A glutamate sits at the end of a loop, just ahead of a hydrophobic strand and close to a helix bearing arginines. This is the site our nanobody faces on its target, a PIN family toxin from a Bacteroidales toxin-antitoxin system.

The target sequence is MRVYLDTNILAFLVGQDKGESISRDVMELLQDYEVVLLSSAVCFQELVHLVQIGKLRRPDCRDVGKAAAEALQVLEDYGIKMMPVSEKHIRRLVELPLYEDHRDPNDRLIIAQAICDRIPLVSSDQKFVRYGRYGLELIFNRR

The starting nanobody is QVQLQESGGGLVQAGGSLRLSCAASGNTYRLPSLGWYRQAPGKEREFVAAIFTGGLTDYADSVKGRFTISRDNAKNTVYLQMNSLKPEDTAVYYCASLTGTYWGQGTQVTVSS

Computed backbone of the complex, before any changes:
């Protein structure tokens, strides 16, 4: 089984222990040796941004480049593979509906990539259920 | 490999009810999300309902308030309770994974006026 992890799940893995932000079922999935963990390059970009602006790690470290590189190393140590965005994902995004209350371009691209690749997406965002009819298999993380 | 089998279809009068079942089996099946789709003769297949982990659901506008999707995780089975049935609900109903990788063979639902 292969799964995509959204940015929020990556942030949990690299941040301080938040204990209650990952449900038991999702934690068991993350720890299952038969499960291949993937994430979009878009999610990695968002993660690096969160670290660089100081929202993810303690701000007492002044070496922003080291903090972001360390975050990427943590994800690598978890065995999370970075998946590139390619032309087929962009073409799939063109077919994805645009909802008035869900216009985030990164979310929509992450969703399109998961649909195109036919890989379930782990996310805490309930708004993603609407994309199930377009091929998204959401594994919902209840906080 | 996952195998999906629908049951519970049949003939019913308008205003009646039916309950469809989708039993999932396979060596490594842990599909947290399944959907129901339907296809009337001469028409394209359309989305009916989906159920996700945590009890989240989604419905086509044409069935909201009349159809309820549910799951029994112990039986690895998804249900579609169809109430207030209309002749336009007549179709072959399919259970499927939301990625479209696995499909059942379908069960006929016929609603007479």
């Amino acid at each position: 089984m292969r799964v995509y992890l959204d940015t929020n799940i990556l942030a949990f893995l690299v941040g301080q222990d938040k204990g209650e932000s990952i449900s038991r079922d999702v934690m068991e999935l993350l720890q299952d040796y038969e499960v291949v963990l993937l994430s979009s390059a878009v999610c990695f970009q968002e993660l690096v941004h969160l670290v660089q602006i100081g929202k993810l790690r303690r701000p007492d470290c002044r070496d922003v480049g080291k903090a972001a590189a360390e975050a990427l190393q943590v994800l690598e140590d978890y065995g999370i593979k970075m998946m590139p965005v390619s032309e087929k994902h962009i073409r799939r995004l063109v077919e994805l509906p645009l909802y008035e209350d869900h216009r985030d371009p990164n979310d929509r691209l992450i969703i399109a990539q998961a649909i195109c690749d036919r890989i379930p997406l782990v996310s805490s965002d309930q708004k993603f259920v609407r994309y199930g009819r377009y091929g998204l298999e959401l594994i919902f993380n209840r906080r | 490999q996952v195998q999906l089998q629908e049951s519970g279809g049949g003939l019913v009068q308008a205003g009646g009810s039916l309950r469809l079942s989708c039993a999932a089996s396979g060596n490594t099946y842990r599909l947290p999300s399944l959907g129901w789709y339907r296809q009337a003769p001469g028409k394209e297949r359309e989305f009916v309902a989906a159920i996700f982990t945590g009890g989240l659901t989604d419905y086509a506008d044409s069935v909201k308030g009349r159809f309820t999707i549910s799951r029994d995780n112990a039986k690895n089975t998804v249900y579609l309770q169809m109430n207030s049935l209309k002749p336009e609900d007549t179709a072959v109903y399919y259970c499927a994974s939301l990625t479209g990788t696995y499909w059942g063979q379908g069960t006929q639902v016929t609603v007479s006026s």

All structures and binding changes here are computed by a model, not measured. Numbering runs sequentially along each chain, with no antibody scheme.

That glutamate is Glu137, and the binder's Pro32 and Leu98 rest against it. In CDR2, Phe52 and Leu56 cover the target's Val129 and its neighbours, Thr53 hydrogen-bonds to the backbone of Phe140, and Asp58 pairs with Arg133. Each step alters the best design so far, which we call the template.

What does G100E do in CDR3? Predicted affinity decreases. The glycine only grazes the target's Arg118, and the glutamate does no more, forming no salt bridge despite its opposite charge. The contacts leave the drop unexplained.

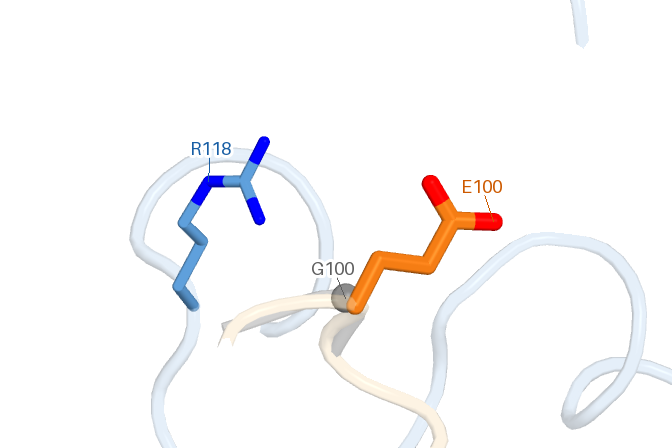
G100E beside the target's Arg118, with the old side chain gray, the new one orange and target residues blue. Each close-up shows one of several predicted models, with close polar atoms joined by dashes; the text goes by what most predictions agree on, which may be fewer bonds.

How about D58F in CDR2? The score is about level, and the template stays. The aspartate's salt bridge to Arg133 is gone, and the nanobody adopts another pose, with the phenylalanine against the target's Arg24, Met27, Glu28 and Gln31. The tie therefore says little about that bridge's worth in the original pose.

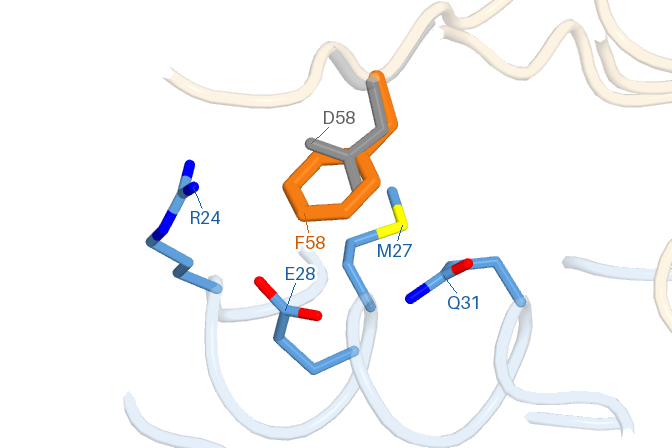
D58F with the target's Arg24, Met27, Glu28 and Gln31, the old binder laid onto the new pose.

What happens with L98G in CDR3? The design ranks far lower. Leucine lies against the target's Glu137, while the glycine variant cannot be placed reliably. Removing the side chain probably costs packing and loosens the loop.

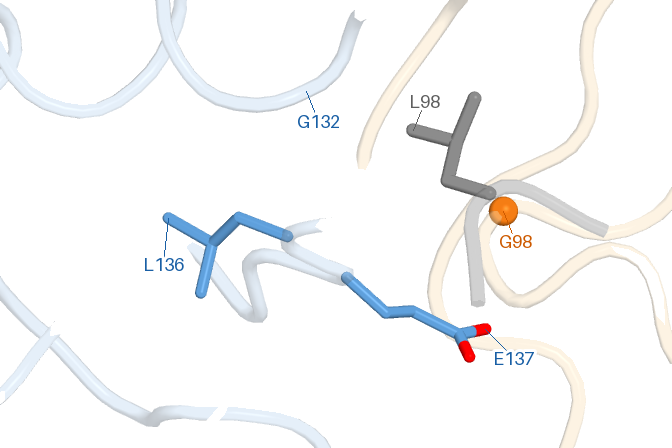
L98G near the target's Gly132, Leu136 and Glu137.

And G100K, back at the glycine? It is predicted to bind much worse. The faint contact with Arg118 gives way to an uncertain pose. Since both charges fare badly, this position may need glycine's small size or backbone freedom.

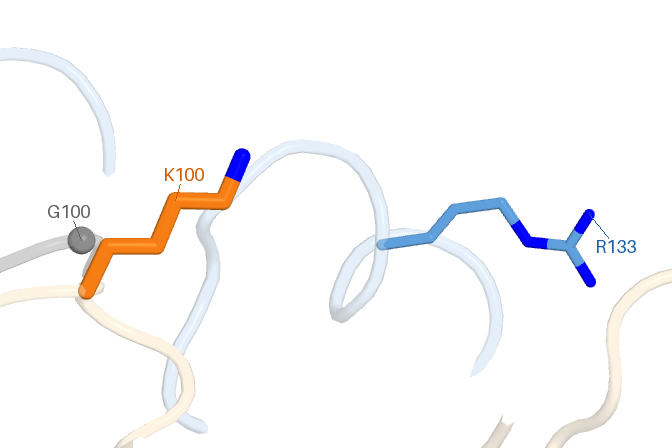
G100K with the target's Arg133.

Where does P32F in CDR1 take us? Predicted affinity increases, and this becomes the template. Proline leans on Glu137, whereas phenylalanine reaches the target's Met1 and Ile139 and makes a backbone hydrogen bond to Glu137. The ring suits those nonpolar side chains, and replacing proline also frees a backbone NH, so both effects may contribute.

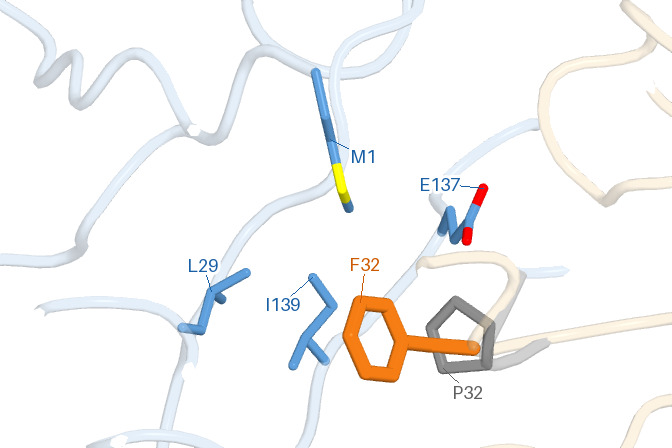
P32F among the target's Met1, Leu29, Glu137 and Ile139.

What follows from G54S in CDR2? The variant is far inferior by the score. Serine keeps glycine's backbone hydrogen bond to the target's Arg142, but the pose shifts. The binder's Thr53 loses its bond to Phe140, Leu98 leaves Glu137, and Thr99 leaves Arg118. Perhaps this turn needs a shape that only glycine adopts easily.

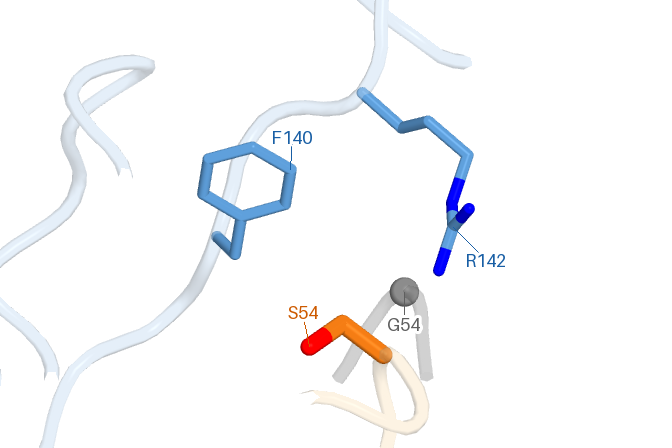
G54S beside the target's Phe140 and Arg142.

How does F32M compare? The ranking hardly moves, so phenylalanine stays. Methionine merely brushes Glu137, without the ring's contacts to Met1 and Ile139 or the backbone bond. The contacts do not explain this tie, which cautions us against crediting the ring alone for the earlier gain.

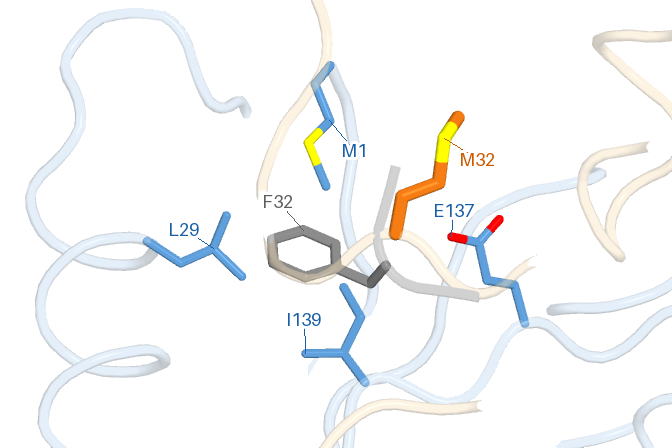
F32M among the target's Met1, Leu29, Glu137 and Ile139.

What about L56F in CDR2? Predicted affinity decreases sharply. Leucine nestles among the target's Gln126, Val129 and Phe140, and with phenylalanine no dependable pose emerges. Both are hydrophobic, so the ring's bulk or shape is the likely problem.

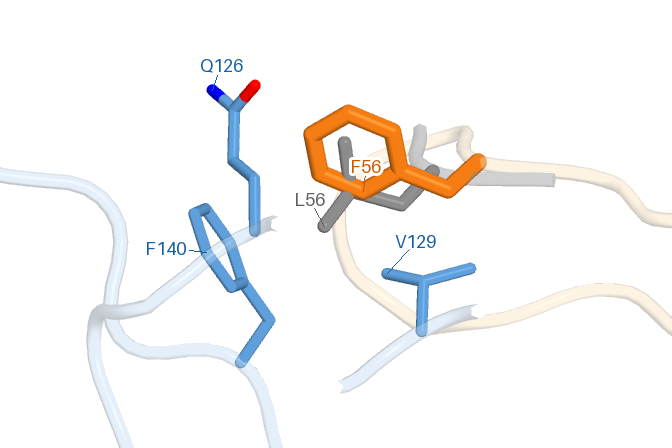
L56F with the target's Gln126, Val129 and Phe140.

And the reverse exchange nearby, F52L? This design ranks much lower. Phenylalanine covers the target's Val129, Gly132 and Leu138, but the leucine variant finds no convincing placement. A glycine leaves an open patch on a helix, which a broad, flat ring plausibly fills better.

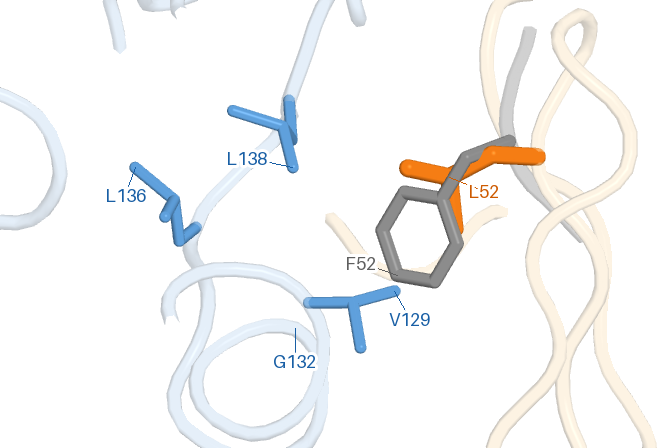
F52L facing the target's Val129, Gly132, Leu136 and Leu138.

What does L98I bring? It is predicted to bind far worse. In the template, leucine contacts the target's Gly132 and Glu137, while isoleucine leaves the pose unresolved. The two are the same size, so together with the glycine result this suggests a need for leucine's particular shape.

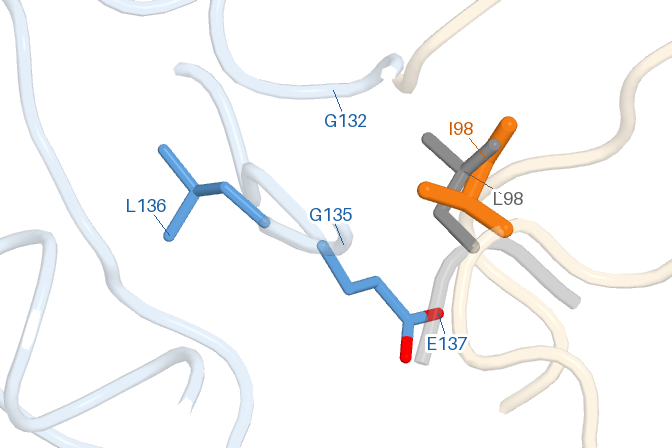
L98I near the target's Gly132, Gly135, Leu136 and Glu137.

How does L31R in CDR1 fare? By the score it is greatly inferior. Leucine scarcely meets Glu137, whereas arginine lies against the target's Asp25 and forms a salt bridge with it, and the binder's Tyr29 gains contact with Met1. These additions do not explain the loss, but they show that a new salt bridge need not improve a design.

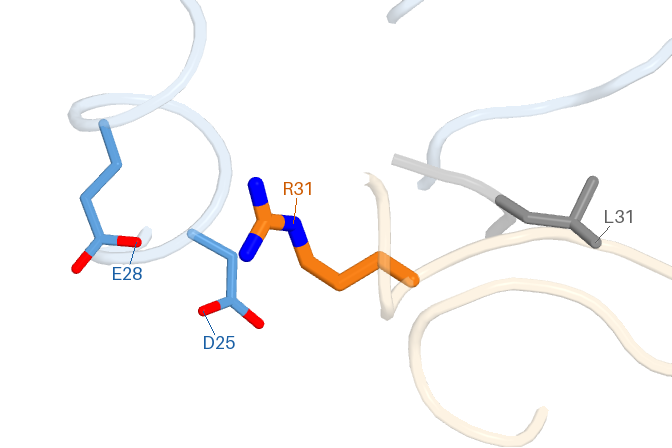
L31R with the target's Asp25 and Glu28, the old binder laid onto the new pose.

What if F52H and T53E come together in CDR2? Predicted affinity decreases steeply. Histidine contacts the target's Val129 and Leu138 and hydrogen-bonds to their backbones, but lacks phenylalanine's contact with Gly132. Glutamate meets Ile139 and bonds to Phe140, threonine's partner, backbone to backbone, yet brings its negative charge near the target's Asp25. Elsewhere, the binder's Phe32 gains Pro120 and Glu137, while Leu98 loses Glu137. Charge repulsion or a polar ring on a nonpolar patch could be responsible, and this step cannot separate them.

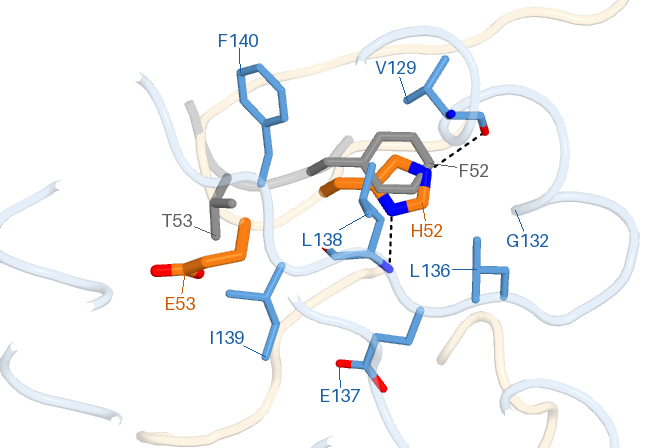
F52H and T53E along the target's Val129, Gly132, Leu138, Ile139 and Phe140.

And T53V with G54R? The pair ranks far below the template. The original residues hydrogen-bond to the target's Phe140 and Arg142, but the variant has no trustworthy pose. Valine lacks threonine's hydroxyl, and arginine puts bulk and positive charge where even serine is poorly tolerated. Either change might be enough.

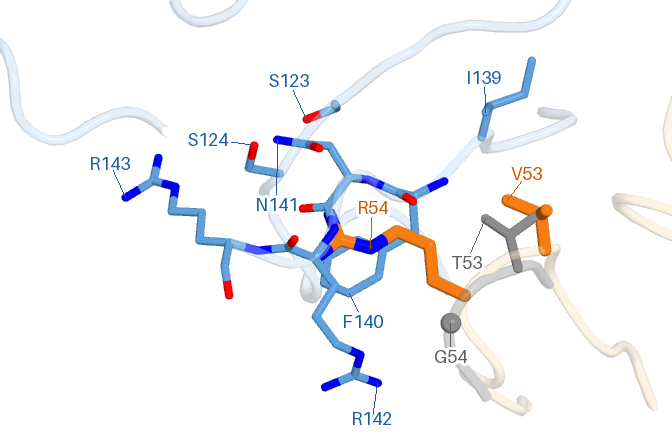
T53V and G54R near the target's Ile139, Phe140 and Arg142, the variant laid onto the earlier design's pose.

What comes of S33F in CDR1? The nanobody is predicted to bind much worse. Serine sits lightly against the target's Glu137 and Leu138, and with phenylalanine the model cannot settle on a pose. A lightly touching residue may still have no room to grow.

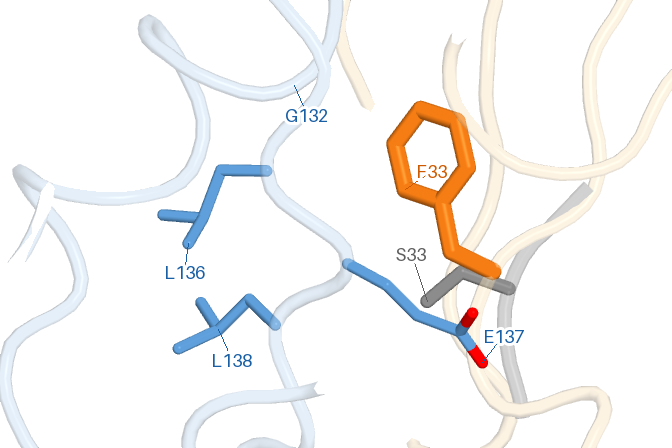
S33F by the target's Gly132, Leu136, Glu137 and Leu138, the variant laid onto the earlier design's pose.

What do Y29R and R30S do together in CDR1? The design ranks higher and becomes the template. Tyrosine only skims the target's Asp32, while arginine forms a salt bridge with it. At position 30, serine trades arginine's packing against Met1 for faint contact with Met1 and Glu137. The binder's Phe32 gains Pro120 and Glu137, and Leu98 loses Glu137. Moving the positive charge toward an acidic partner is a plausible cause, though neither change is tested alone.

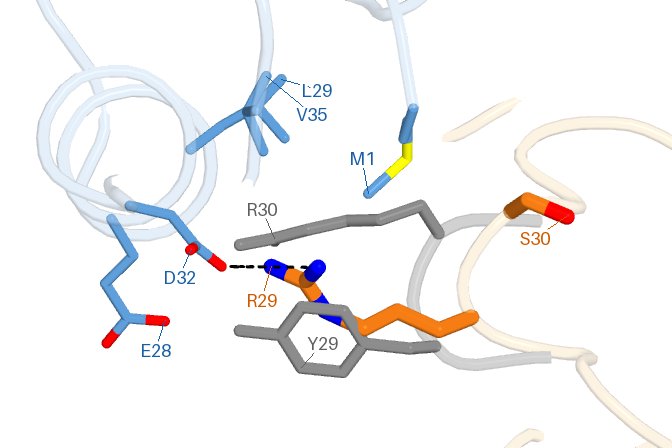
Y29R and R30S with the target's Met1, Glu28, Leu29, Asp32 and Val35.

What about T101D in CDR3? Predicted affinity is essentially unchanged, and threonine stays. Aspartate turns a glancing contact with the target's Arg118 into a salt bridge, and the binder's Thr99 gains a backbone hydrogen bond to the same arginine. The cost of taking these charges out of water may offset their attraction.

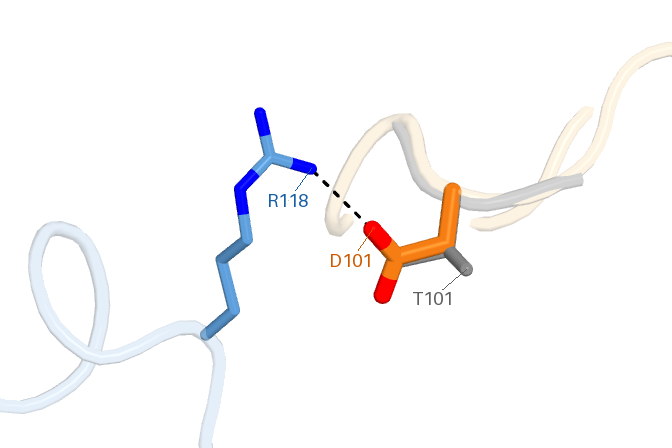
T101D beside the target's Arg118.

The best design carries P32F, Y29R and R30S. It ranks far above the start, and its interface is predicted with confidence.

Its sequence is QVQLQESGGGLVQAGGSLRLSCAASGNTRSLFSLGWYRQAPGKEREFVAAIFTGGLTDYADSVKGRFTISRDNAKNTVYLQMNSLKPEDTAVYYCASLTGTYWGQGTQVTVSS

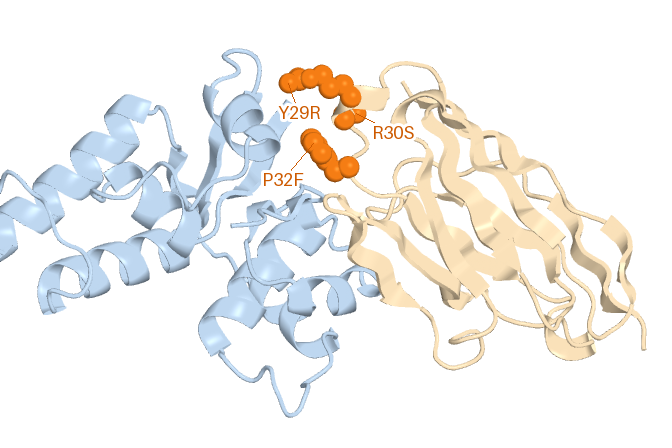
The whole final complex, with the target pale blue, the binder pale orange and side chains that differ from the start as orange spheres.

So what does this target want? The predictions favor a closely fitted hydrophobic core: the binder's Phe52 over Val129, Gly132 and Leu138, its Leu56 against Gln126, Val129 and Phe140, and its Leu98 by Gly132. In CDR1 they favor phenylalanine at 32, spanning the target's Met1, Leu29, Pro120, Glu137 and Ile139, although methionine scores similarly when tried. They also favor Arg29 together with Ser30, with the arginine facing the target's Asp32.

Polar contacts surround that core. The binder's small Ser33 bonds to Glu137, Thr53 to the Phe140 backbone and Gly54 to Arg142, while Asp58 and the Tyr59 backbone hold Arg133. The predictions argue against reshaping the core side chains, adding bulk at 33, placing arginine at 31, or replacing the glycines at 54 and 100. Above all, they favor preserving the fit, since an extra salt bridge does not reliably raise the score.